Substitutions in a nanobody directed at flavoredoxin Flr

Target, flavoredoxin Flr from Bacillales: MEQQLRNTEDHEPKNQMPVAFLEQMELATDWLHRRGAFLTTKDKEEINTMTIAWGSIGFLFGKPTLTVMVRKSRHTTQLLQASKEFTVSVPFSEDMGEKLFACGTQSGRTVDKISTCQLTLADSQVIDTPVIGDCERYYECKVIVAQEITAPVLSEEIRQEHVIADDPYYCYIGEIVHC

Starting nanobody: QVQLQESGGGLVQPGGSLRLSCAASGFTFSYYWMYWVRQAPEKGLEWVSTITDDSSDTYYKDSVKGRFTVSRDNAKNTLYLQMNSLKPEDAAQYYCAKKKTKDPFDFGDLDEVTYRGQGTQVTVSS

The two are predicted to dock like this:
């Protein structure tokens, strides 16, 4: 009495690949929550970048995903709603960490932030939205979910810690189309 | 209630040094990243320095890098800024700040997104 397995040809390999989004996922996630990353958006000729510290890399709707959160009042939200594209550029270098804070501490909707923070734009491989050059890891994303996070859906602790009146977060889930 | 009280400002000649302190209360100090911001006359608030909750990382505005050192003592609920080689352009009211949320990079309008103390004046003149 031998074969417990009757039909292996119907059994597609479930672990084939490399899956590109898993590469350096632990390091990118650790960098995100400790040091931040650049969130870049573009609509037509207008480009904006900001620093984010909140995000997750995962797998939803059968796709590799990168989730970010941006407050409604930020200029980035306007561009995201129009273009439905974004990139996340993760530095992995200490020299870029200070540029992350400079970008995150400036209010600005123009190339002035790019210039004053001494950032370099570079072309993406797949989408129209550029990346911030000199980073080590890039995620090119197309928005598949855009959801305003209203106060009633949050736990009481999170409401008390993270809600600013009239300025809720939007949660954007992006399909990672290149990384 | 969040309370932040800055001290240590004063008048100093160019090239001089000052050490600012900030006593914090009304929140769990060790859970939050802390910030120094400053405001010169007729200017908006400007970020100066950041330190992580456990002091593992520090960040500085380019113009103060190498001259200023941020530190904290979580046992004493105190934030510090050592300022060396002071320049006239460093003259400002200095504030320690805590973000209203735990998002360390959400710096839209600093007035709207941070709690700050009353500040301490730094004056640099010959």
């Amino acid at each position: 009495m031998e074969q417990q397995l009757r039909n292996t040809e119907d059994h597609e390999p479930k672990n084939q690949m490399p899956v590109a989004f898993l590469e350096q996922m632990e390091l990118a996630t650790d960098w995100l929550h400790r040091r931040g990353a650049f969130l870049t958006t573009k609509d037509k000729e207008e480009i904006n970048t900001m620093t984010i510290a909140w995000g997750s890399i995962g797998f939803l709707f059968g796709k590799p995903t990168l989730t970010v959160m941006v407050r409604k009042s930020r200029h980035t939200t306007q561009l995201l709603q129009a273009s439905k594209e974004f990139t996340v550029s993760v530095p992995f270098s200490e020299d870029m960490g200070e540029k992350l804070f400079a970008c995150g501490t400036q209010s600005g909707r123009t190339v002035d932030k790019i210039s004053t923070c001494q950032l370099t734009l570079a072309d993406s491989q797949v989408i129209d939205t550029p990346v911030i050059g000199d980073c080590e890891r890039y995620y090119e994303c197309k928005v598949i979910v855009a959801q305003e996070i209203t106060a009633p859906v949050l736990s009481e602790e999170i409401r008390q810690e993270h809600v600013i009146a009239d300025d809720p977060y939007y949660c954007y889930i992006g399909e990672i189309v290149h990384c | 209630q969040v309370q932040l009280q800055e001290s240590g400002g004063g008048l100093v000649q160019p090239g001089g040094s000052l050490r600012l302190s900030c006593a914090a209360s009304g929140f769990t100090f060790s859970y939050y990243w802390m910030y120094w911001v400053r405001q010169a006359p007729e200017k908006g608030l400007e970020w100066v320095s950041t330190i992580t909750d456990d002091s593992s990382d520090t960040y500085y505005k380019d113009s103060v890098k190498g001259r200023f050192t941020v530190s904290r003592d979580n046992a004493k609920n105190t934030l510090y800024l050592q300022m060396n080689s002071l320049k006239p352009e460093d003259a400002a009211q200095y504030y320690c700040a805590k973000k209203k949320t735990k998002d360390p990079f959400d710096f839209g309008d600093l007035d709207e997104v941070t709690y700050r103390g009353q500040g301490t004046q730094v004056t640099v003149s010959s």

All structures and effects on binding were predicted computationally rather than measured.

1. The starting nanobody, the initial template, received Y59->R/D103->L (numbering is sequential along each chain, and residues are the nanobody's unless assigned to the target). Y59 in CDR2 had rested against target F101, and D103 in CDR3 against target W54. The pair was predicted to diminish binding. No reliable complex was obtained, and the effects of the two substitutions could not be separated.

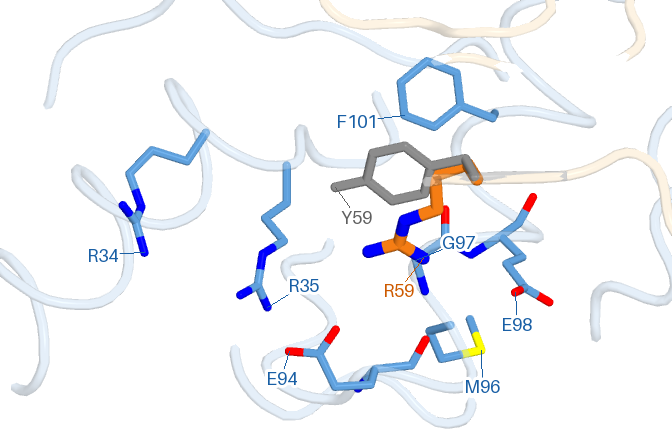
Y59->R, overlaid on the template pose near target R35, E98 and F101, with the old side chain gray, the new one orange and target residues blue. Each close-up shows one of several predicted models, with close polar atoms joined by dashes; some don't hold up in repeat predictions, and the text doesn't count them.

2. Y59->F removed only the hydroxyl from the ring that touched target F101. This was predicted to be neutral, and the template was retained. F59 kept the contact and also reached target R35, suggesting that the hydroxyl contributed little.

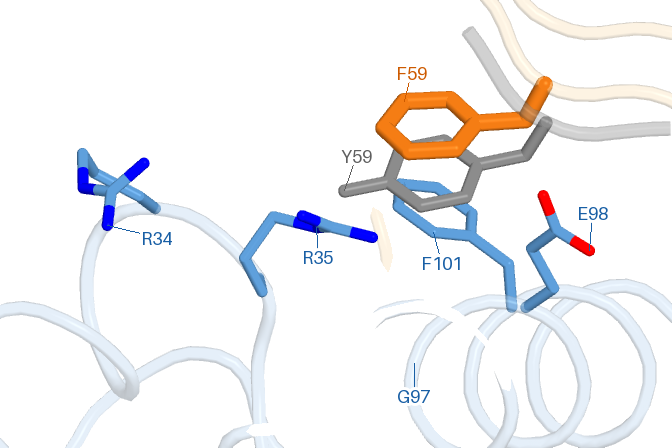
Y59->F beside target R35 and F101.

3. T50->V/P104->H/F107->E altered a CDR2 residue lying against target F101 and two CDR3 residues: P104 had touched target A53, and F107 target G104 and T105. Predicted affinity increased, and this mutant became the template. V50 still met target F101, H104 had no stable partner, and E107 lay against target R74 while forming a salt bridge with target K113. A carboxylate probably suited these basic neighbors better than a phenyl ring, although no substitution was tested alone.

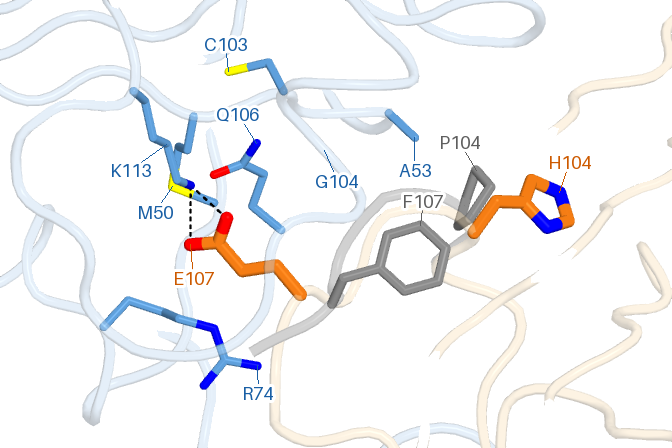
F107->E and P104->H with target A53, R74 and K113.

4. F105->N replaced a CDR3 ring nestled among target R35, T51, A53, F101 and G104. The substitution was predicted to be deleterious. N105 reached only target T51, I52 and A53, and gains elsewhere, including a hydrogen bond from T101 to target R71, did not compensate. Burying a polar amide at this partly nonpolar site may have been costly.

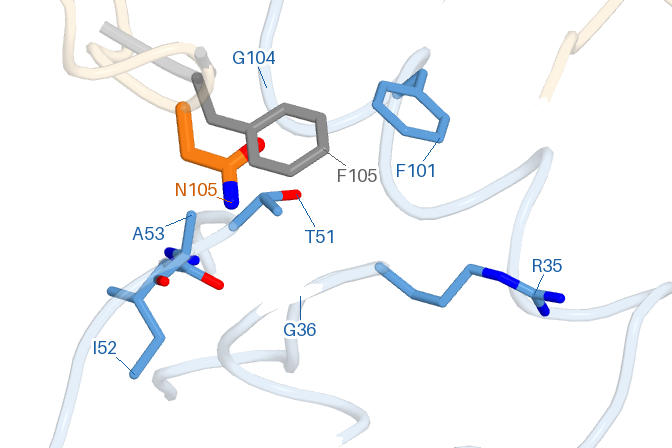
F105->N among target T51, I52, A53 and F101.

5. K100->H/E107->L/V113->M was confined to CDR3. K100 had grazed target E161 and I164, E107 had engaged target R74 and K113, and V113 had no persistent contact. Predicted affinity decreased. H100 had no stable partner, M113 reached target I164, and L107 turned to target F101 and T105, with a backbone hydrogen bond to target G104. Loss of the salt bridge to target K113 plausibly outweighed the added nonpolar contacts, though the other substitutions may have contributed.

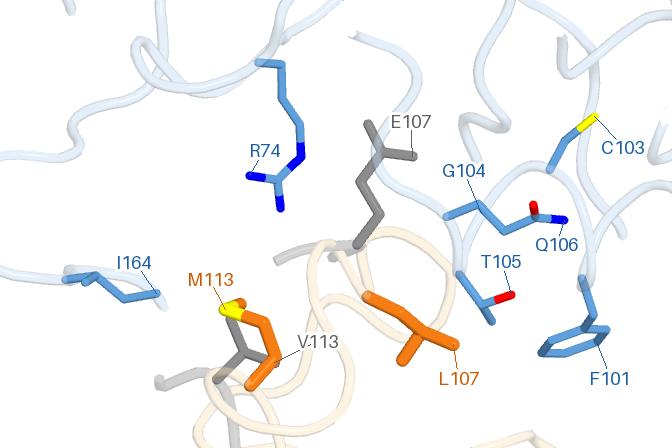
E107->L and V113->M with target R74, F101, T105 and I164.

6. Y59->V/F105->S removed two aromatic rings, both touching target F101, with F105 also meeting target R35, T51, A53 and G104. The mutant was predicted to bind less well than the template. V59 contacted target E98, while S105 hydrogen-bonded to the backbone of target T51 and A53. Neither reached target F101, and the new hydrogen bonds may not have repaid the cost of stripping water from serine.

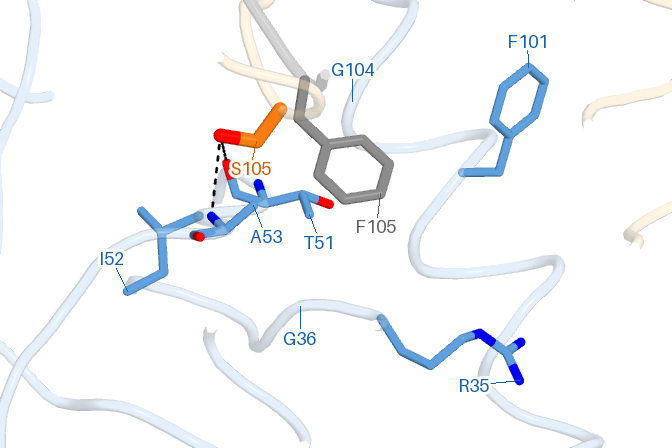
F105->S near target T51, A53 and F101.

7. V50->T/F105->S restored the original threonine beside target F101 and again replaced the ring lying between that residue and target A53. The combination was predicted to diminish binding. T50 preserved its contact, S105 touched only target I52 and A53, and E107 exchanged its packing against target R74 for a hydrogen bond to the backbone of target T51. A polar residue at position 105, shared with mutants 4 and 6, was a likely liability.

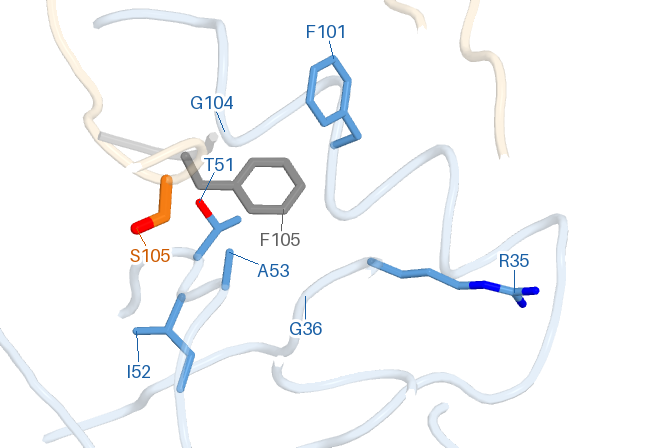
F105->S with target I52, A53 and F101.

8. F105->D/D106->W reversed the order of an aromatic and an acidic residue in CDR3. F105 had occupied the site beside target A53 and F101, and D106 had formed salt bridges with target R71 and R74. Predicted affinity fell sharply. The nanobody could not be placed reliably, but putting a charge in a partly nonpolar site and depriving two arginines of their partner could both have been harmful.

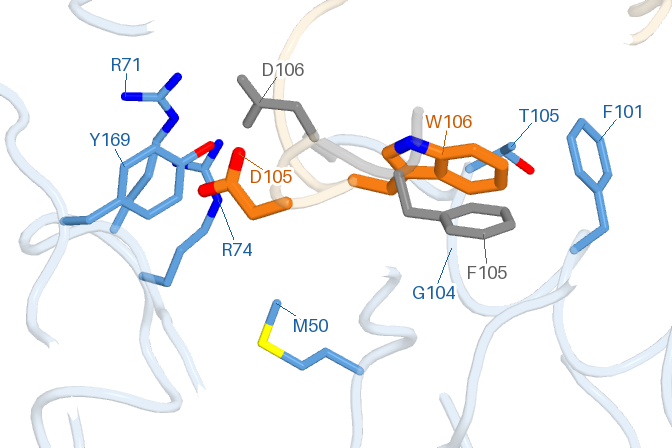
F105->D and D106->W, overlaid on the template pose near target R71, R74 and F101.

9. In T101->A/E107->D/G108->L, the replaced threonine had touched target H162 and I164, the glutamate had engaged target R74 and K113, and the glycine lacked a stable contact. These substitutions were predicted to be strongly deleterious. No dependable contacts were available to explain this. Aspartate may have been too short to reach target K113, or leucine may have restricted a loop conformation open to glycine.

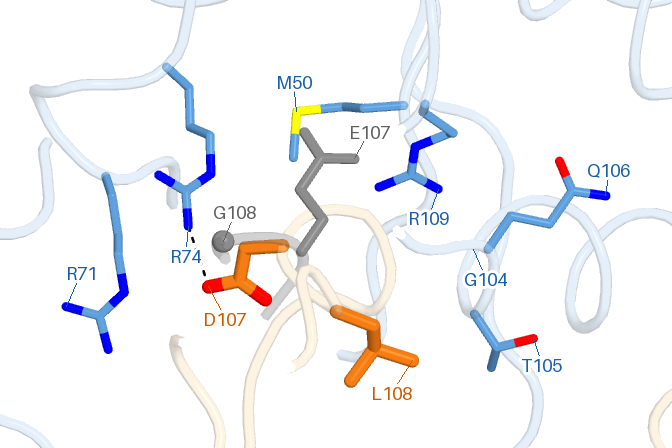
E107->D and G108->L near target R74, T105 and Q106.

10. F105->W/E107->Q enlarged the ring next to target A53 and F101 and neutralized the partner of target K113. Predicted affinity was essentially unchanged, and the template was kept. W105 gained target I52 and L100 but lost target R35. Q107 hydrogen-bonded to target K113 and the backbone of target C103. These bonds may have stood in for the salt bridge, or the two substitutions may have offset each other.

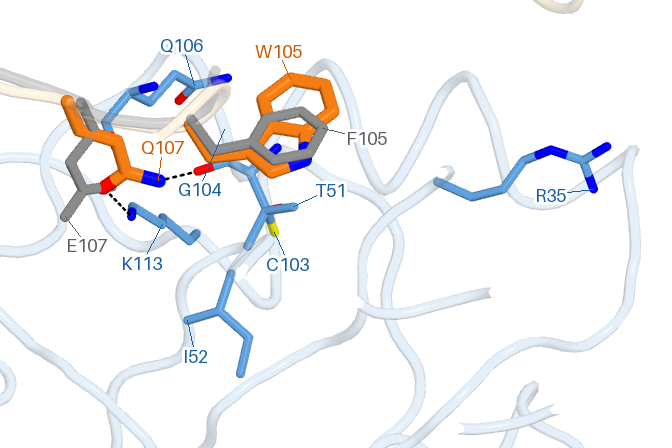
F105->W and E107->Q with target I52, C103 and K113.

11. W33->V/T101->Y/G108->A spanned CDR1 and CDR3. W33 had brushed target R34, T101 had rested on target H162 and I164, and G108 had no regular partner. The mutant showed a large decrease in predicted affinity. Its binding mode was uncertain, leaving the cause unresolved; crowding by tyrosine, lost support from tryptophan and a stiffer loop were all possible.

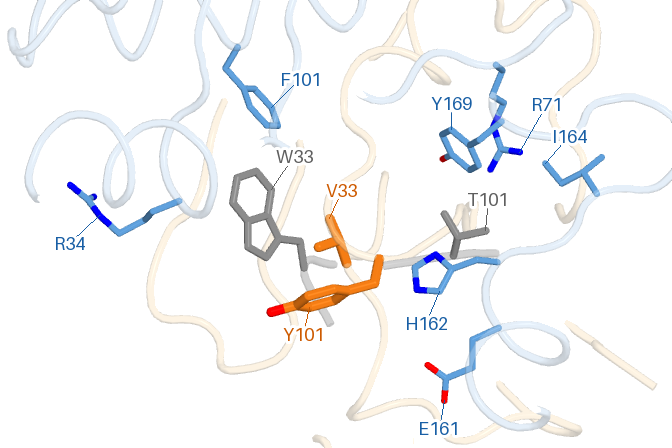
T101->Y and W33->V near target R34, H162 and I164.

12. D103->I/D106->R replaced two CDR3 aspartates. D103 had lain against target W54 and hydrogen-bonded to target Y169, while D106 had paired with target R71 and R74. The changes were predicted to diminish binding greatly, and no credible complex emerged. R106 would probably be repelled by the target arginines, and an isoleucine side chain could not maintain the hydrogen bond.

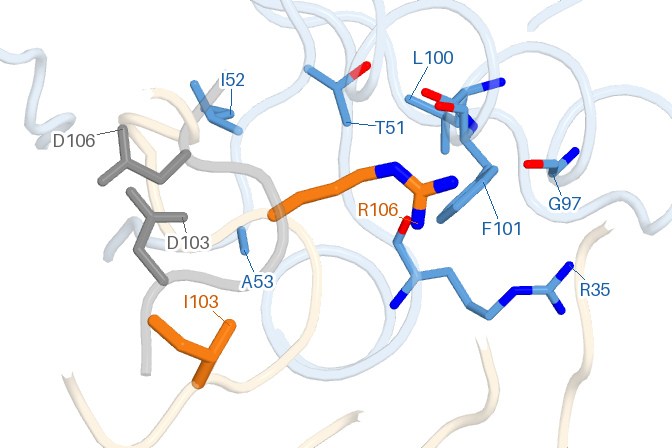
D106->R and D103->I, overlaid on the template pose, with target T51, A53 and F101.

13. D57->Y/F105->G changed a CDR2 aspartate that touched target R35 near the like-charged target E94, and removed the ring beside target A53 and F101. Together they were predicted to boost binding, and both entered the template. Y57 stayed against target R35, while G105 only skimmed its site. Elsewhere, W33 and S56 engaged target R34, and K102 met target E161. Relief of charge repulsion may have helped, and glycine may have let the loop resettle without burying a polar side chain, but neither effect was isolated.

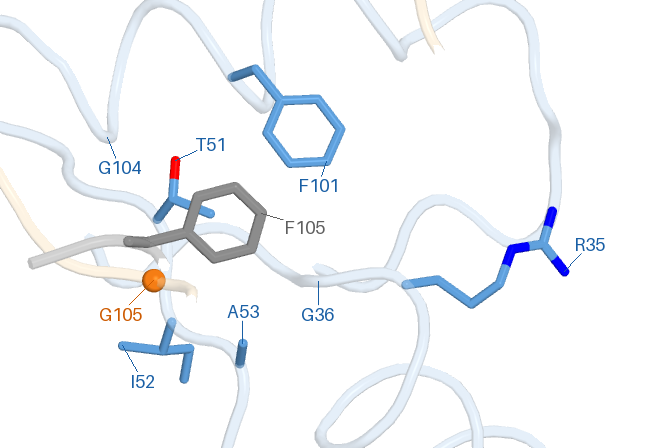
F105->G among target T51, I52, A53 and G104.

14. D103->T/D109->S exchanged two carboxylates for hydroxyls. D103 had contacted target W54 and hydrogen-bonded to target Y169, and D109 had bonded to the backbone of target S107. The pair was predicted to be highly deleterious. New contacts could not be assigned with confidence. As in mutants 1 and 12, D103 had been replaced, which suggested that it was an anchor, although it was never changed alone.

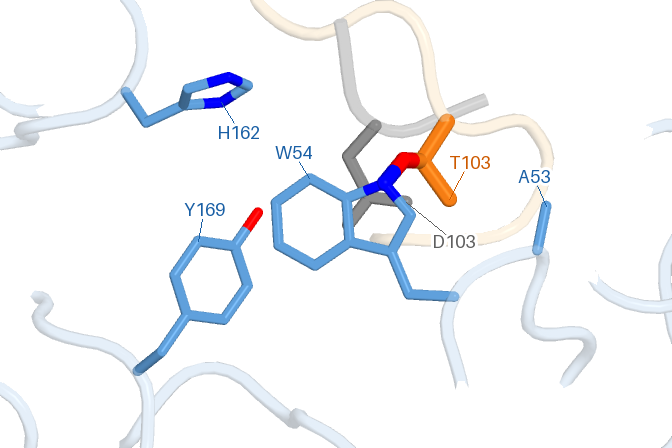
D103->T beside target W54 and Y169.

15. V50->S placed a smaller, polar side chain where valine had pressed against target F101. This single substitution was predicted to be beneficial and was carried into the template. S50 made only glancing contact, but L110 now reached target F101, D53 formed a salt bridge with target R34, and E107 traded a backbone hydrogen bond with target R74 for one with target S107. T101 lost contact with target I164. Being smaller than valine or threonine, serine may have made room for CDR3 to settle around target F101.

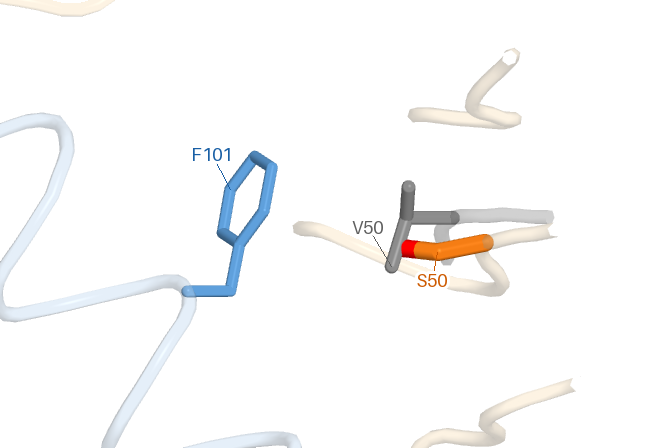
V50->S beside target F101.

16. Y57->D/Y59->P replaced two CDR2 tyrosines. Both had touched target R35, and Y57 had also met target R34 and hydrogen-bonded to target D30. Predicted affinity rose, making this mutant the template. D57 formed a salt bridge with target R35, whereas P59 had no lasting contact. V37 reached target F101, V113 reached target T105, and K99 bonded to the backbone of target G104. D53 lost its salt bridge, but D62 no longer sat near the like-charged target E98. These scattered changes suggested a shift in how the nanobody was seated, attributable to neither substitution alone.

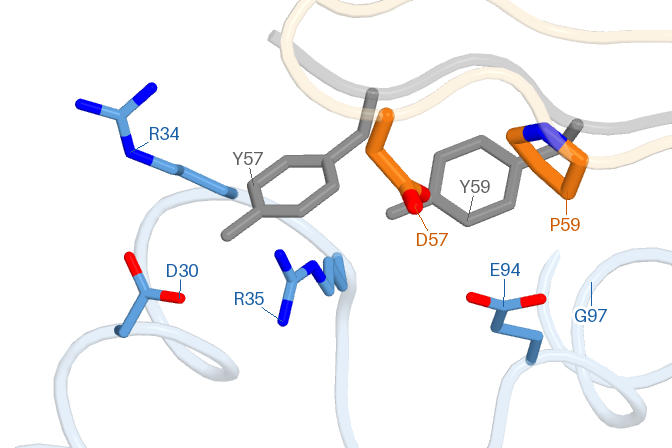
Y57->D and Y59->P with target D30, R34 and R35.

Mutant 16 was the best design overall, with a predicted affinity far above that of the starting nanobody and a confidently modelled interface. Position 57 had returned to aspartate, leaving the net substitutions T50->S/Y59->P/P104->H/F105->G/F107->E.

Final nanobody: QVQLQESGGGLVQPGGSLRLSCAASGFTFSYYWMYWVRQAPEKGLEWVSSITDDSSDTPYKDSVKGRFTVSRDNAKNTLYLQMNSLKPEDAAQYYCAKKKTKDHGDEGDLDEVTYRGQGTQVTVSS

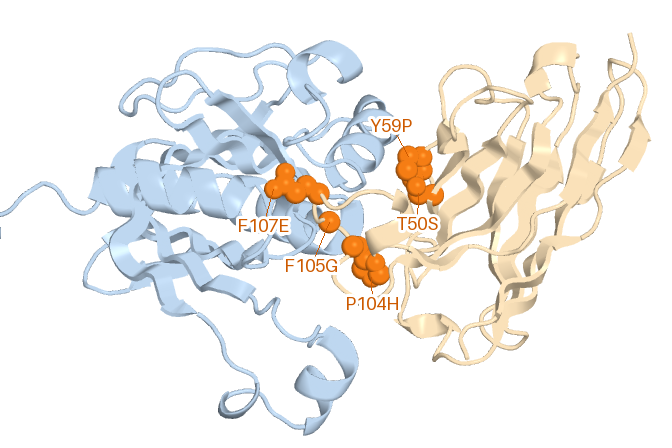
The final complex, with the target pale blue, the nanobody pale orange and side chains differing from the start as orange spheres.

Overall, the predictions favored CDR3 acids facing the target's basic patch. D106 and E112 paired with target R74, while E107 paired with target K113 and hydrogen-bonded to target N48 and T76. They also favored keeping D103 against target W54 and Y169, and G108 and D109 along the backbone of target Q106 and S107. Target F101 was best served by aromatic and aliphatic neighbors (Y35, V37, W47 and L110), with a small residue at nanobody position 50. W33 covered target R34, R35 and A53. Complementary charges completed the interface, with D57, K61, K65 and K102 meeting target R35, E98, D95 and E161, respectively.

Nanobody position 105 accommodated an aromatic ring or glycine, whereas every mutant with asparagine, serine or aspartate there lost predicted affinity. The predictions also disfavored replacing D103, D106, T101 or G108, or placing a hydrophobic residue at position 107, although these inferences rested on mutants with several substitutions.